The starting design was a 119-residue nanobody modeled against a minor capsid protein from Staphylococcaceae.

Target sequence: MIEDNLRLILIDNIDADMTWSVNHSTLKDDSVTVYNSGGDKPSSYEGVFESPQYQVIVKSSNYDKATDIANKIYHLLHKFSNERITVDYDTVQVDYKIYLITALHTPLLLGVNNDDVMEYSLNFKAEILKLSERLK

Starting nanobody: EVQLVESGGGVVQPGGSLRLSCAASGSISSFEVTAWYRQAPGKQRELVALIVRTDITDSADSVKGRFTISRVNAKDTVYLQMNSLRPEDTALYYCYMKRTEYGRYVHYWGQGTLVTVSS

Computed backbone of the complex, before any changes:
Amino acid sequence: MIEDNLRLILIDNIDADMTWSVNHSTLKDDSVTVYNSGGDKPSSYEGVFESPQYQVIVKSSNYDKATDIANKIYHLLHKFSNERITVDYDTVQVDYKIYLITALHTPLLLGVNNDDVMEYSLNFKAEILKLSERLK
Amino acid sequence: EVQLVESGGGVVQPGGSLRLSCAASGSISSFEVTAWYRQAPGKQRELVALIVRTDITDSADSVKGRFTISRVNAKDTVYLQMNSLRPEDTALYYCYMKRTEYGRYVHYWGQGTLVTVSS
Repeated sequence: MIEDNLRLILIDNIDADMTWSVNHSTLKDDSVTVYNSGGDKPSSYEGVFESPQYQVIVKSSNYDKATDIANKIYHLLHKFSNERITVDYDTVQVDYKIYLITALHTPLLLGVNNDDVMEYSLNFKAEILKLSERLK
Repeated sequence: EVQLVESGGGVVQPGGSLRLSCAASGSISSFEVTAWYRQAPGKQRELVALIVRTDITDSADSVKGRFTISRVNAKDTVYLQMNSLRPEDTALYYCYMKRTEYGRYVHYWGQGTLVTVSS
């Protein structure tokens, strides 16, 4: 899934002691999770331009760490451009080109939960193109 | 609603040039993606060239170096300059634009303009 490659981009560029996951997190503290939050309608045309959306949730009981990581993710992904990725599915590989990722807003503090864990929400829109698909 | 109207198609010899125009019925400054697609007989519609925002451009490998997309917001028009045309470039060429309206993605397509490359 593309959100897994987005997670890998974050891991490669942000040096932080966090658990990095996609679409599900069982961890309460020191976690970053990338969710696919929908986006544009799918199309049957070859080379169709897609505009998926992603949510990134940052959790930490260290409030300065939560804020710092949320801001780092924001500055990394806002206007992130011109990246080619390969996504491995069970039976196929698919190449994509990420033309632009933009933040839909600055980091949004959701608050501090009952376990004293601070949570931030970041929301992004990506403009991507499916380039090719290969059987494994 | 915005309507897109393509023009500039026609019959041209191999090696020739054409410039396609896509006139919008309203402002194009808010469009996030503008592109040209083409569909040859018996083939699927394929991306030819694109602009993301105002200045991130790309084109399909088959036309790279020969075709150039441009966008003039003041004229509400997108262009495709096609040089060194080949018979395999024969297709119906479509203008495409996409933007967010009221929190939703809206896609606009023109009706197409025919390009025929033949001797």

With residues numbered sequentially along each chain, the nanobody's V33 in CDR1 and L50 in CDR2 rested on target F49, and much of CDR2 lay against target Y99 and L100. Binder E32, D58 and K98 formed salt bridges with target K125, K97 and the acidic pair D40 and E127, respectively. In CDR3, Y105 lay across target G39, D40, S51 and K125.

All structures here were computed, and every verdict on binding is a prediction drawn from the modeled interface.

## Design 1: E32D

The CDR1 replacement E32D was predicted to be helpful. The shorter aspartate kept the salt bridge to target K125 and still sat near the like charge of target E127, while binder T100 and Y105 lost touch with K125. These contacts did not explain the gain. This design became the parent sequence.

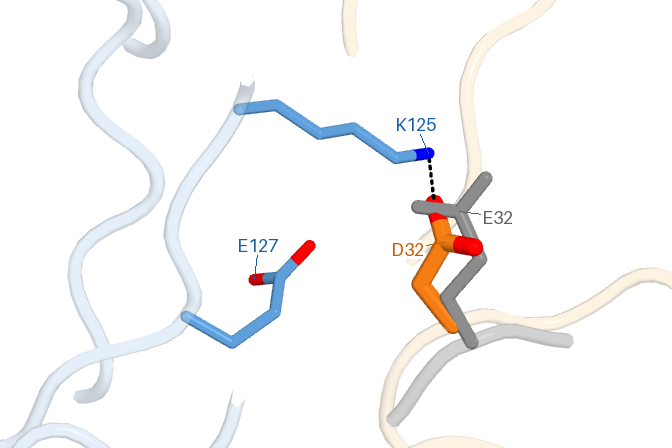
E32D beside target K125 and E127, with the old side chain gray, the new one orange and target residues blue. Each close-up shows one of several predicted models, with close polar atoms joined by dashes; a bond that most other predictions lack is treated as absent in the text.

## Design 2: V33W

Replacing the next residue, V33W, reduced predicted binding. Valine had packed against target F49, but tryptophan could not be placed with confidence. Its large ring may have been hard to accommodate, though the uncertain structure left this open. The parent sequence was kept.

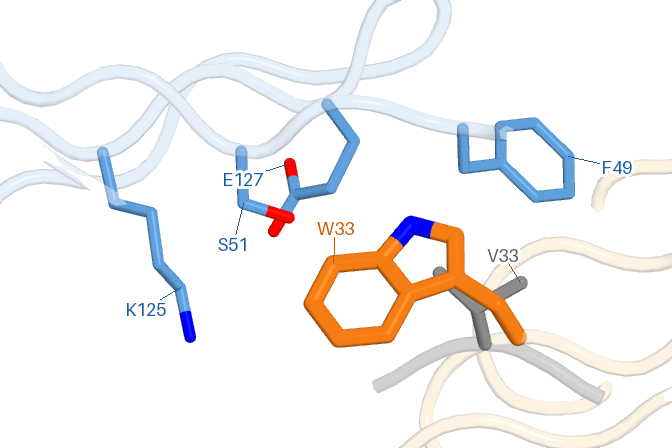
V33W with target F49, S51, K125 and E127.

## Design 3: V33T, R53G and Y105D

Together, V33T, R53G and Y105D, one in each CDR, gave a better predicted binder. Threonine, similar in shape to valine, stayed on target F49, while glycine gave up arginine's packing on target L100. Aspartate 105 kept tyrosine's hydrogen bond to the target S51 backbone and packed on D40, E50 and S51.

In the framework, binder Y37 gained a hydrogen bond to the target G47 backbone, and L47 reached target F49. Binder K98 lost its salt bridge to target D40. No single replacement could be credited from this comparison, and all three were carried forward.

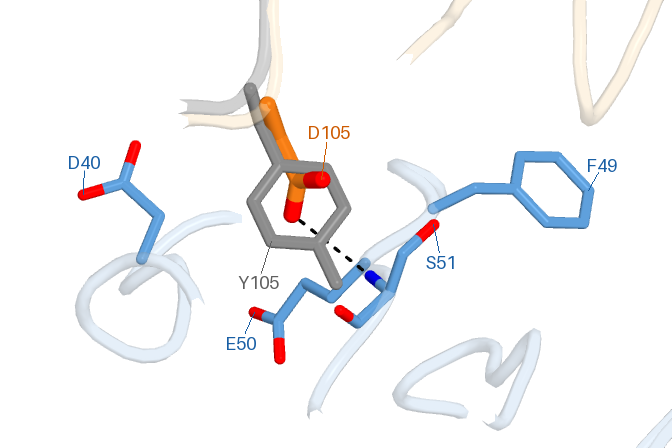
Y105D with target D40, F49, E50 and S51, the old binder overlaid on the new pose.

## Design 4: T33V, V52I and T57I

The combination of T33V in CDR1 with V52I and T57I in CDR2 ranked lower and was set aside. Position 33 remained on target F49, and neither residue at 57 made lasting contact. Isoleucine 52 kept target Y99 and E127 but exchanged L100 for F49. That exchange may have mattered, but its effect could not be separated from the other replacements.

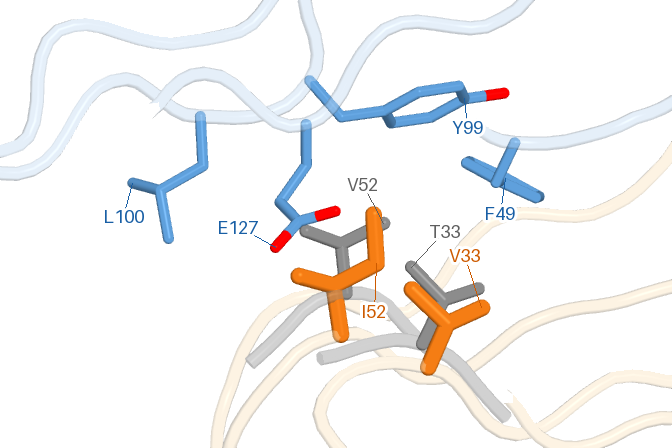
V52I and T33V with target F49, Y99, L100 and E127.

## Design 5: D105E

With D105E in CDR3, the nanobody was predicted to bind far worse. Glutamate gained a salt bridge to target K125 but lost aspartate's packing on E50 and its hydrogen bond to the S51 backbone. Binder L47 and Y96 also left target F49. The charge was the same, so the extra length probably disturbed the fit. Aspartate was retained.

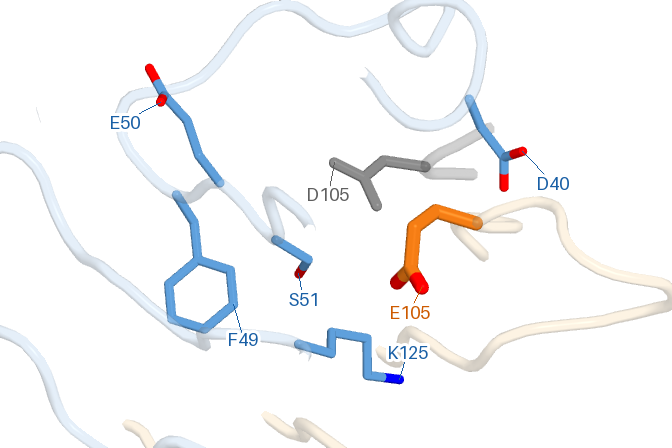
D105E with target D40, F49, E50, S51 and K125.

## Design 6: T33Y

T33Y in CDR1 was predicted to be very harmful and was dropped. Tyrosine packed on target F49 as threonine had, but the pose shifted. Binder L47 and L50 came off F49 while V52 moved onto it. As with tryptophan, a large ring seemed to crowd this position.

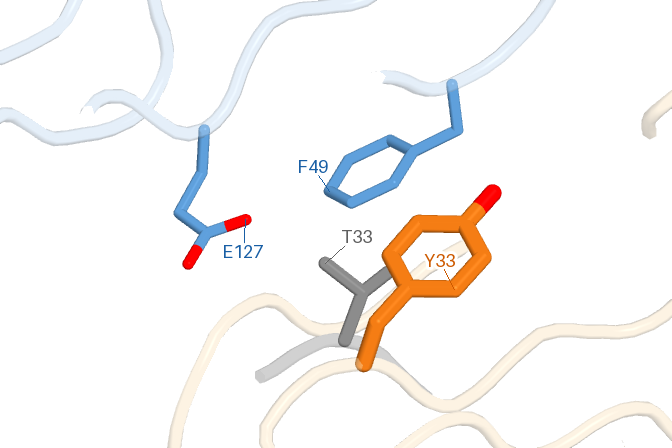
T33Y with target F49 and E127.

## Design 7: L50V

Predicted binding improved with L50V in CDR2. Valine touched the same target rings as leucine, F49 and Y99. Binder Y96 moved its packing from target F49 to V48, and I56 left target L100. The smaller hydrophobic side chain may have let the surfaces settle together more comfortably. This became the new parent sequence.

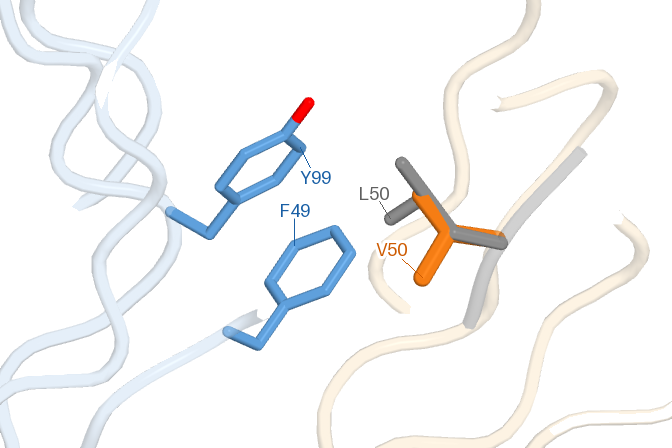
L50V with target F49 and Y99.

## Design 8: R104H

The CDR3 replacement R104H left predicted binding essentially unchanged. Arginine had only grazed target D40, whereas histidine packed against it. The added contact brought no evident benefit, and the parent sequence kept arginine.

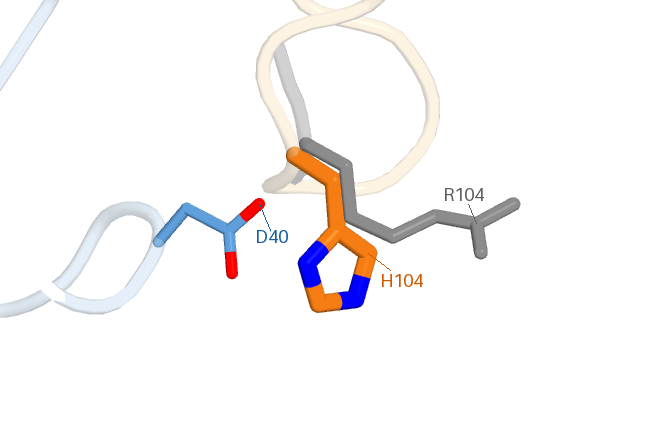
R104H with target D40.

## Design 9: K98Y

K98Y in CDR3 ranked far lower. Tyrosine preserved lysine's packing on target F49 and E50 and its hydrogen bonding to S51, but a neutral ring could not form the salt bridge to target E127. Binder D105 also lost its bond to the target S51 backbone. The positive charge probably mattered on this acidic surface, and lysine stayed.

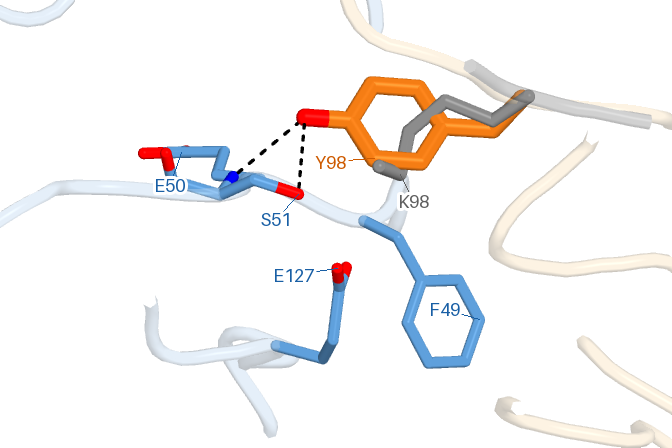
K98Y with target F49, E50, S51 and E127.

## Design 10: Y96M

Y96M, at the base of CDR3, made a poorer predicted binder and was not kept. Tyrosine had packed on target V48 and hydrogen-bonded to the F49 backbone, while methionine, lacking both ring and hydroxyl, merely brushed F49. Binder H107 took up a bond to that backbone, apparently without making good the loss.

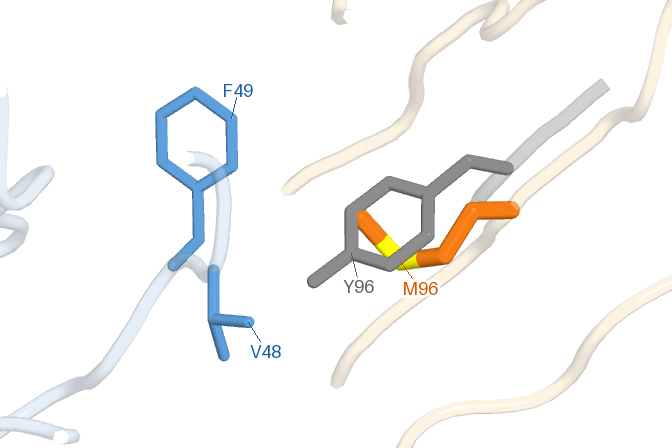
Y96M with target V48 and F49.

## Design 11: V52H

The CDR2 replacement V52H sharply reduced predicted binding and was discarded. Valine had packed on target Y99, L100 and E127, and histidine traded L100 for F49. Hydrogen bonds from binder D58 to target Y99 and from binder T100 to target K125 disappeared, suggesting that the larger ring displaced its neighbors.

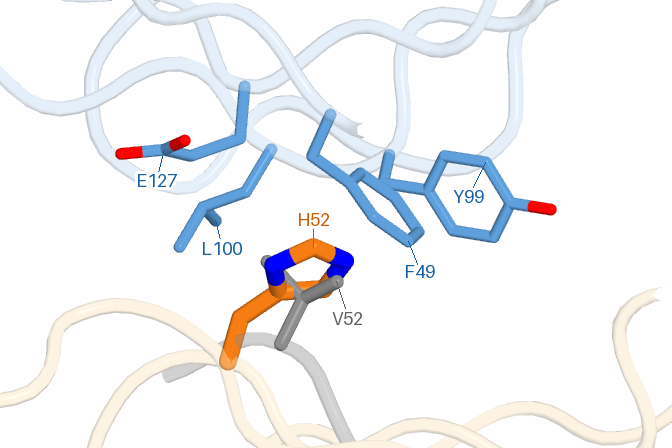
V52H with target F49, Y99, L100 and E127.

## Design 12: V52L

V52L was also predicted to bind much worse. Leucine made the same trade of target L100 for F49, and binder D58 again lost its hydrogen bond to target Y99. Since leucine is hydrophobic like valine, size or shape was a likelier common cause than polarity. Valine remained in the parent sequence.

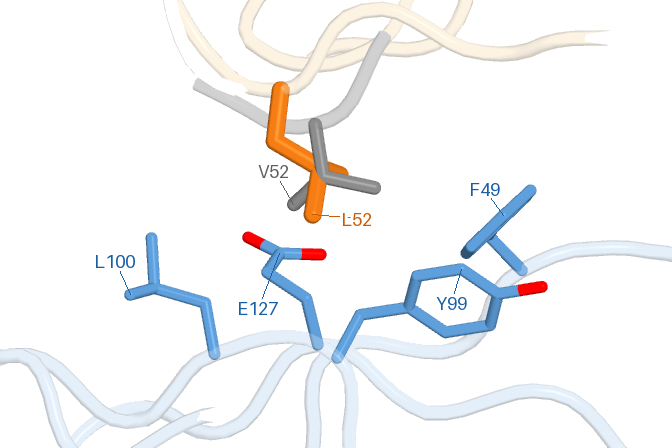
V52L with target F49, Y99, L100 and E127.

## Design 13: D105Y

Restoring the original tyrosine with D105Y gave a far poorer predicted binder. The ring kept the bond to the target S51 backbone and extended its packing to K41, P42 and S43. However, the backbone hydrogen bond to target D40 was lost, as was the bond from binder T100 to target K125. This lone reversal suggested that aspartate had contributed to the gain in design 3, and it was retained.

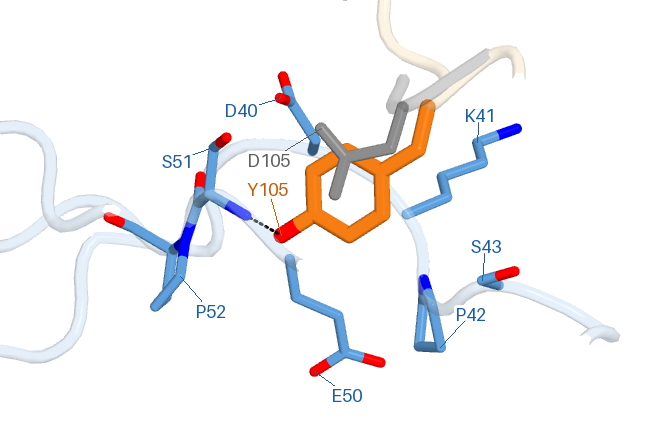
D105Y with target D40, K41, P42, S43, E50, S51 and P52.

## Design 14: T33P

T33P in CDR1 ranked lower and was not carried forward. Proline stayed on target F49 and also reached E127, but binder D32 lost its salt bridge to target K125, and D58 its hydrogen bond to target Y99. Although small, proline constrains the backbone and may have repositioned the loop.

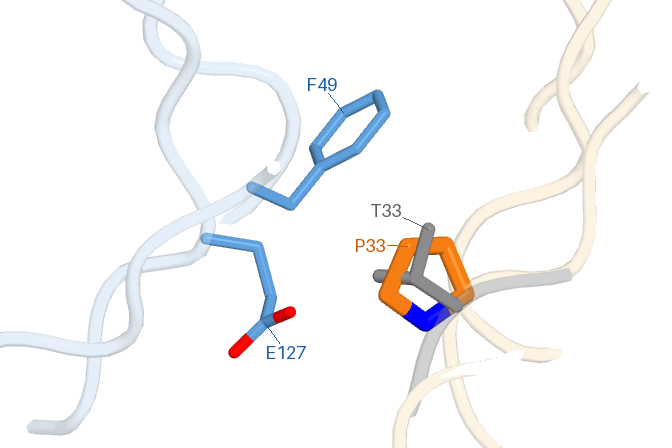
T33P with target F49 and E127.

## Design 15: D105H

Predicted binding was greatly reduced by D105H. Histidine kept aspartate's contacts, added hydrogen bonds to target D40 and S51, and removed the like-charge pairing with D40. Binder T100 lost its bond to target K125, but the contacts hardly explained so large a decline. Like glutamate and tyrosine, histidine may simply have been too large. The parent sequence was kept.

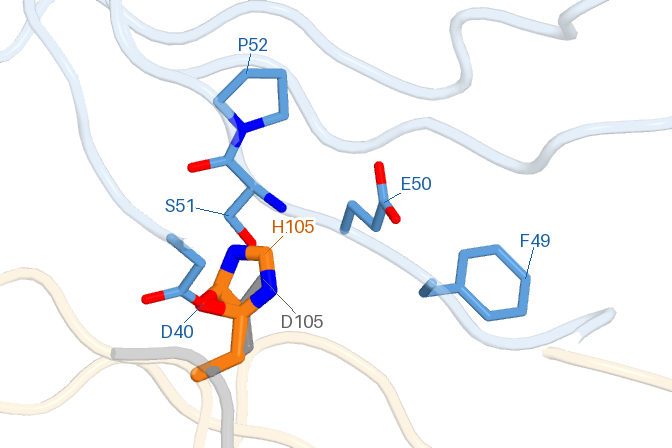
D105H with target D40, F49, E50, S51 and P52.

## What the predictions favored

The best overall was design 7, which carried E32D, V33T, L50V, R53G and Y105D. It ranked far higher than the start, with moderate confidence in its modeled interface.

Final nanobody: EVQLVESGGGVVQPGGSLRLSCAASGSISSFDTTAWYRQAPGKQRELVAVIVGTDITDSADSVKGRFTISRVNAKDTVYLQMNSLRPEDTALYYCYMKRTEYGRDVHYWGQGTLVTVSS

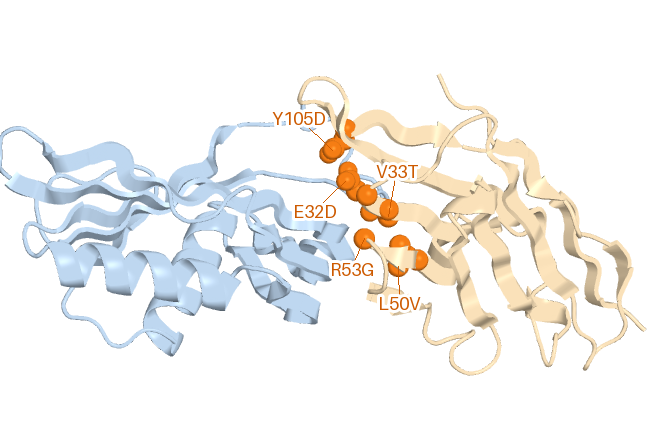
The final complex, with the target pale blue, the binder pale orange and side chains differing from the start shown as orange spheres.

The predictions favored compact side chains around target F49, Y99 and L100: a small residue such as threonine at binder position 33, and valine at 50 and 52. Around these, they favored aspartate at 32 facing target K125, lysine at 98 facing target E127, tyrosine at 96 against target V48 and the F49 backbone, and aspartate at 105 beside target D40 and S51. Binder D58 and T100 also supplied polar contacts, to target K97 and Y99 and to target K125, respectively, though neither was varied.

The changes to avoid were large rings or proline at 33, larger residues at 52 or 105, and loss of the tyrosine at 96 or the lysine at 98. On this target, the predictions generally favored side chains that preserved their neighbors' interactions over those that reached for additional contacts.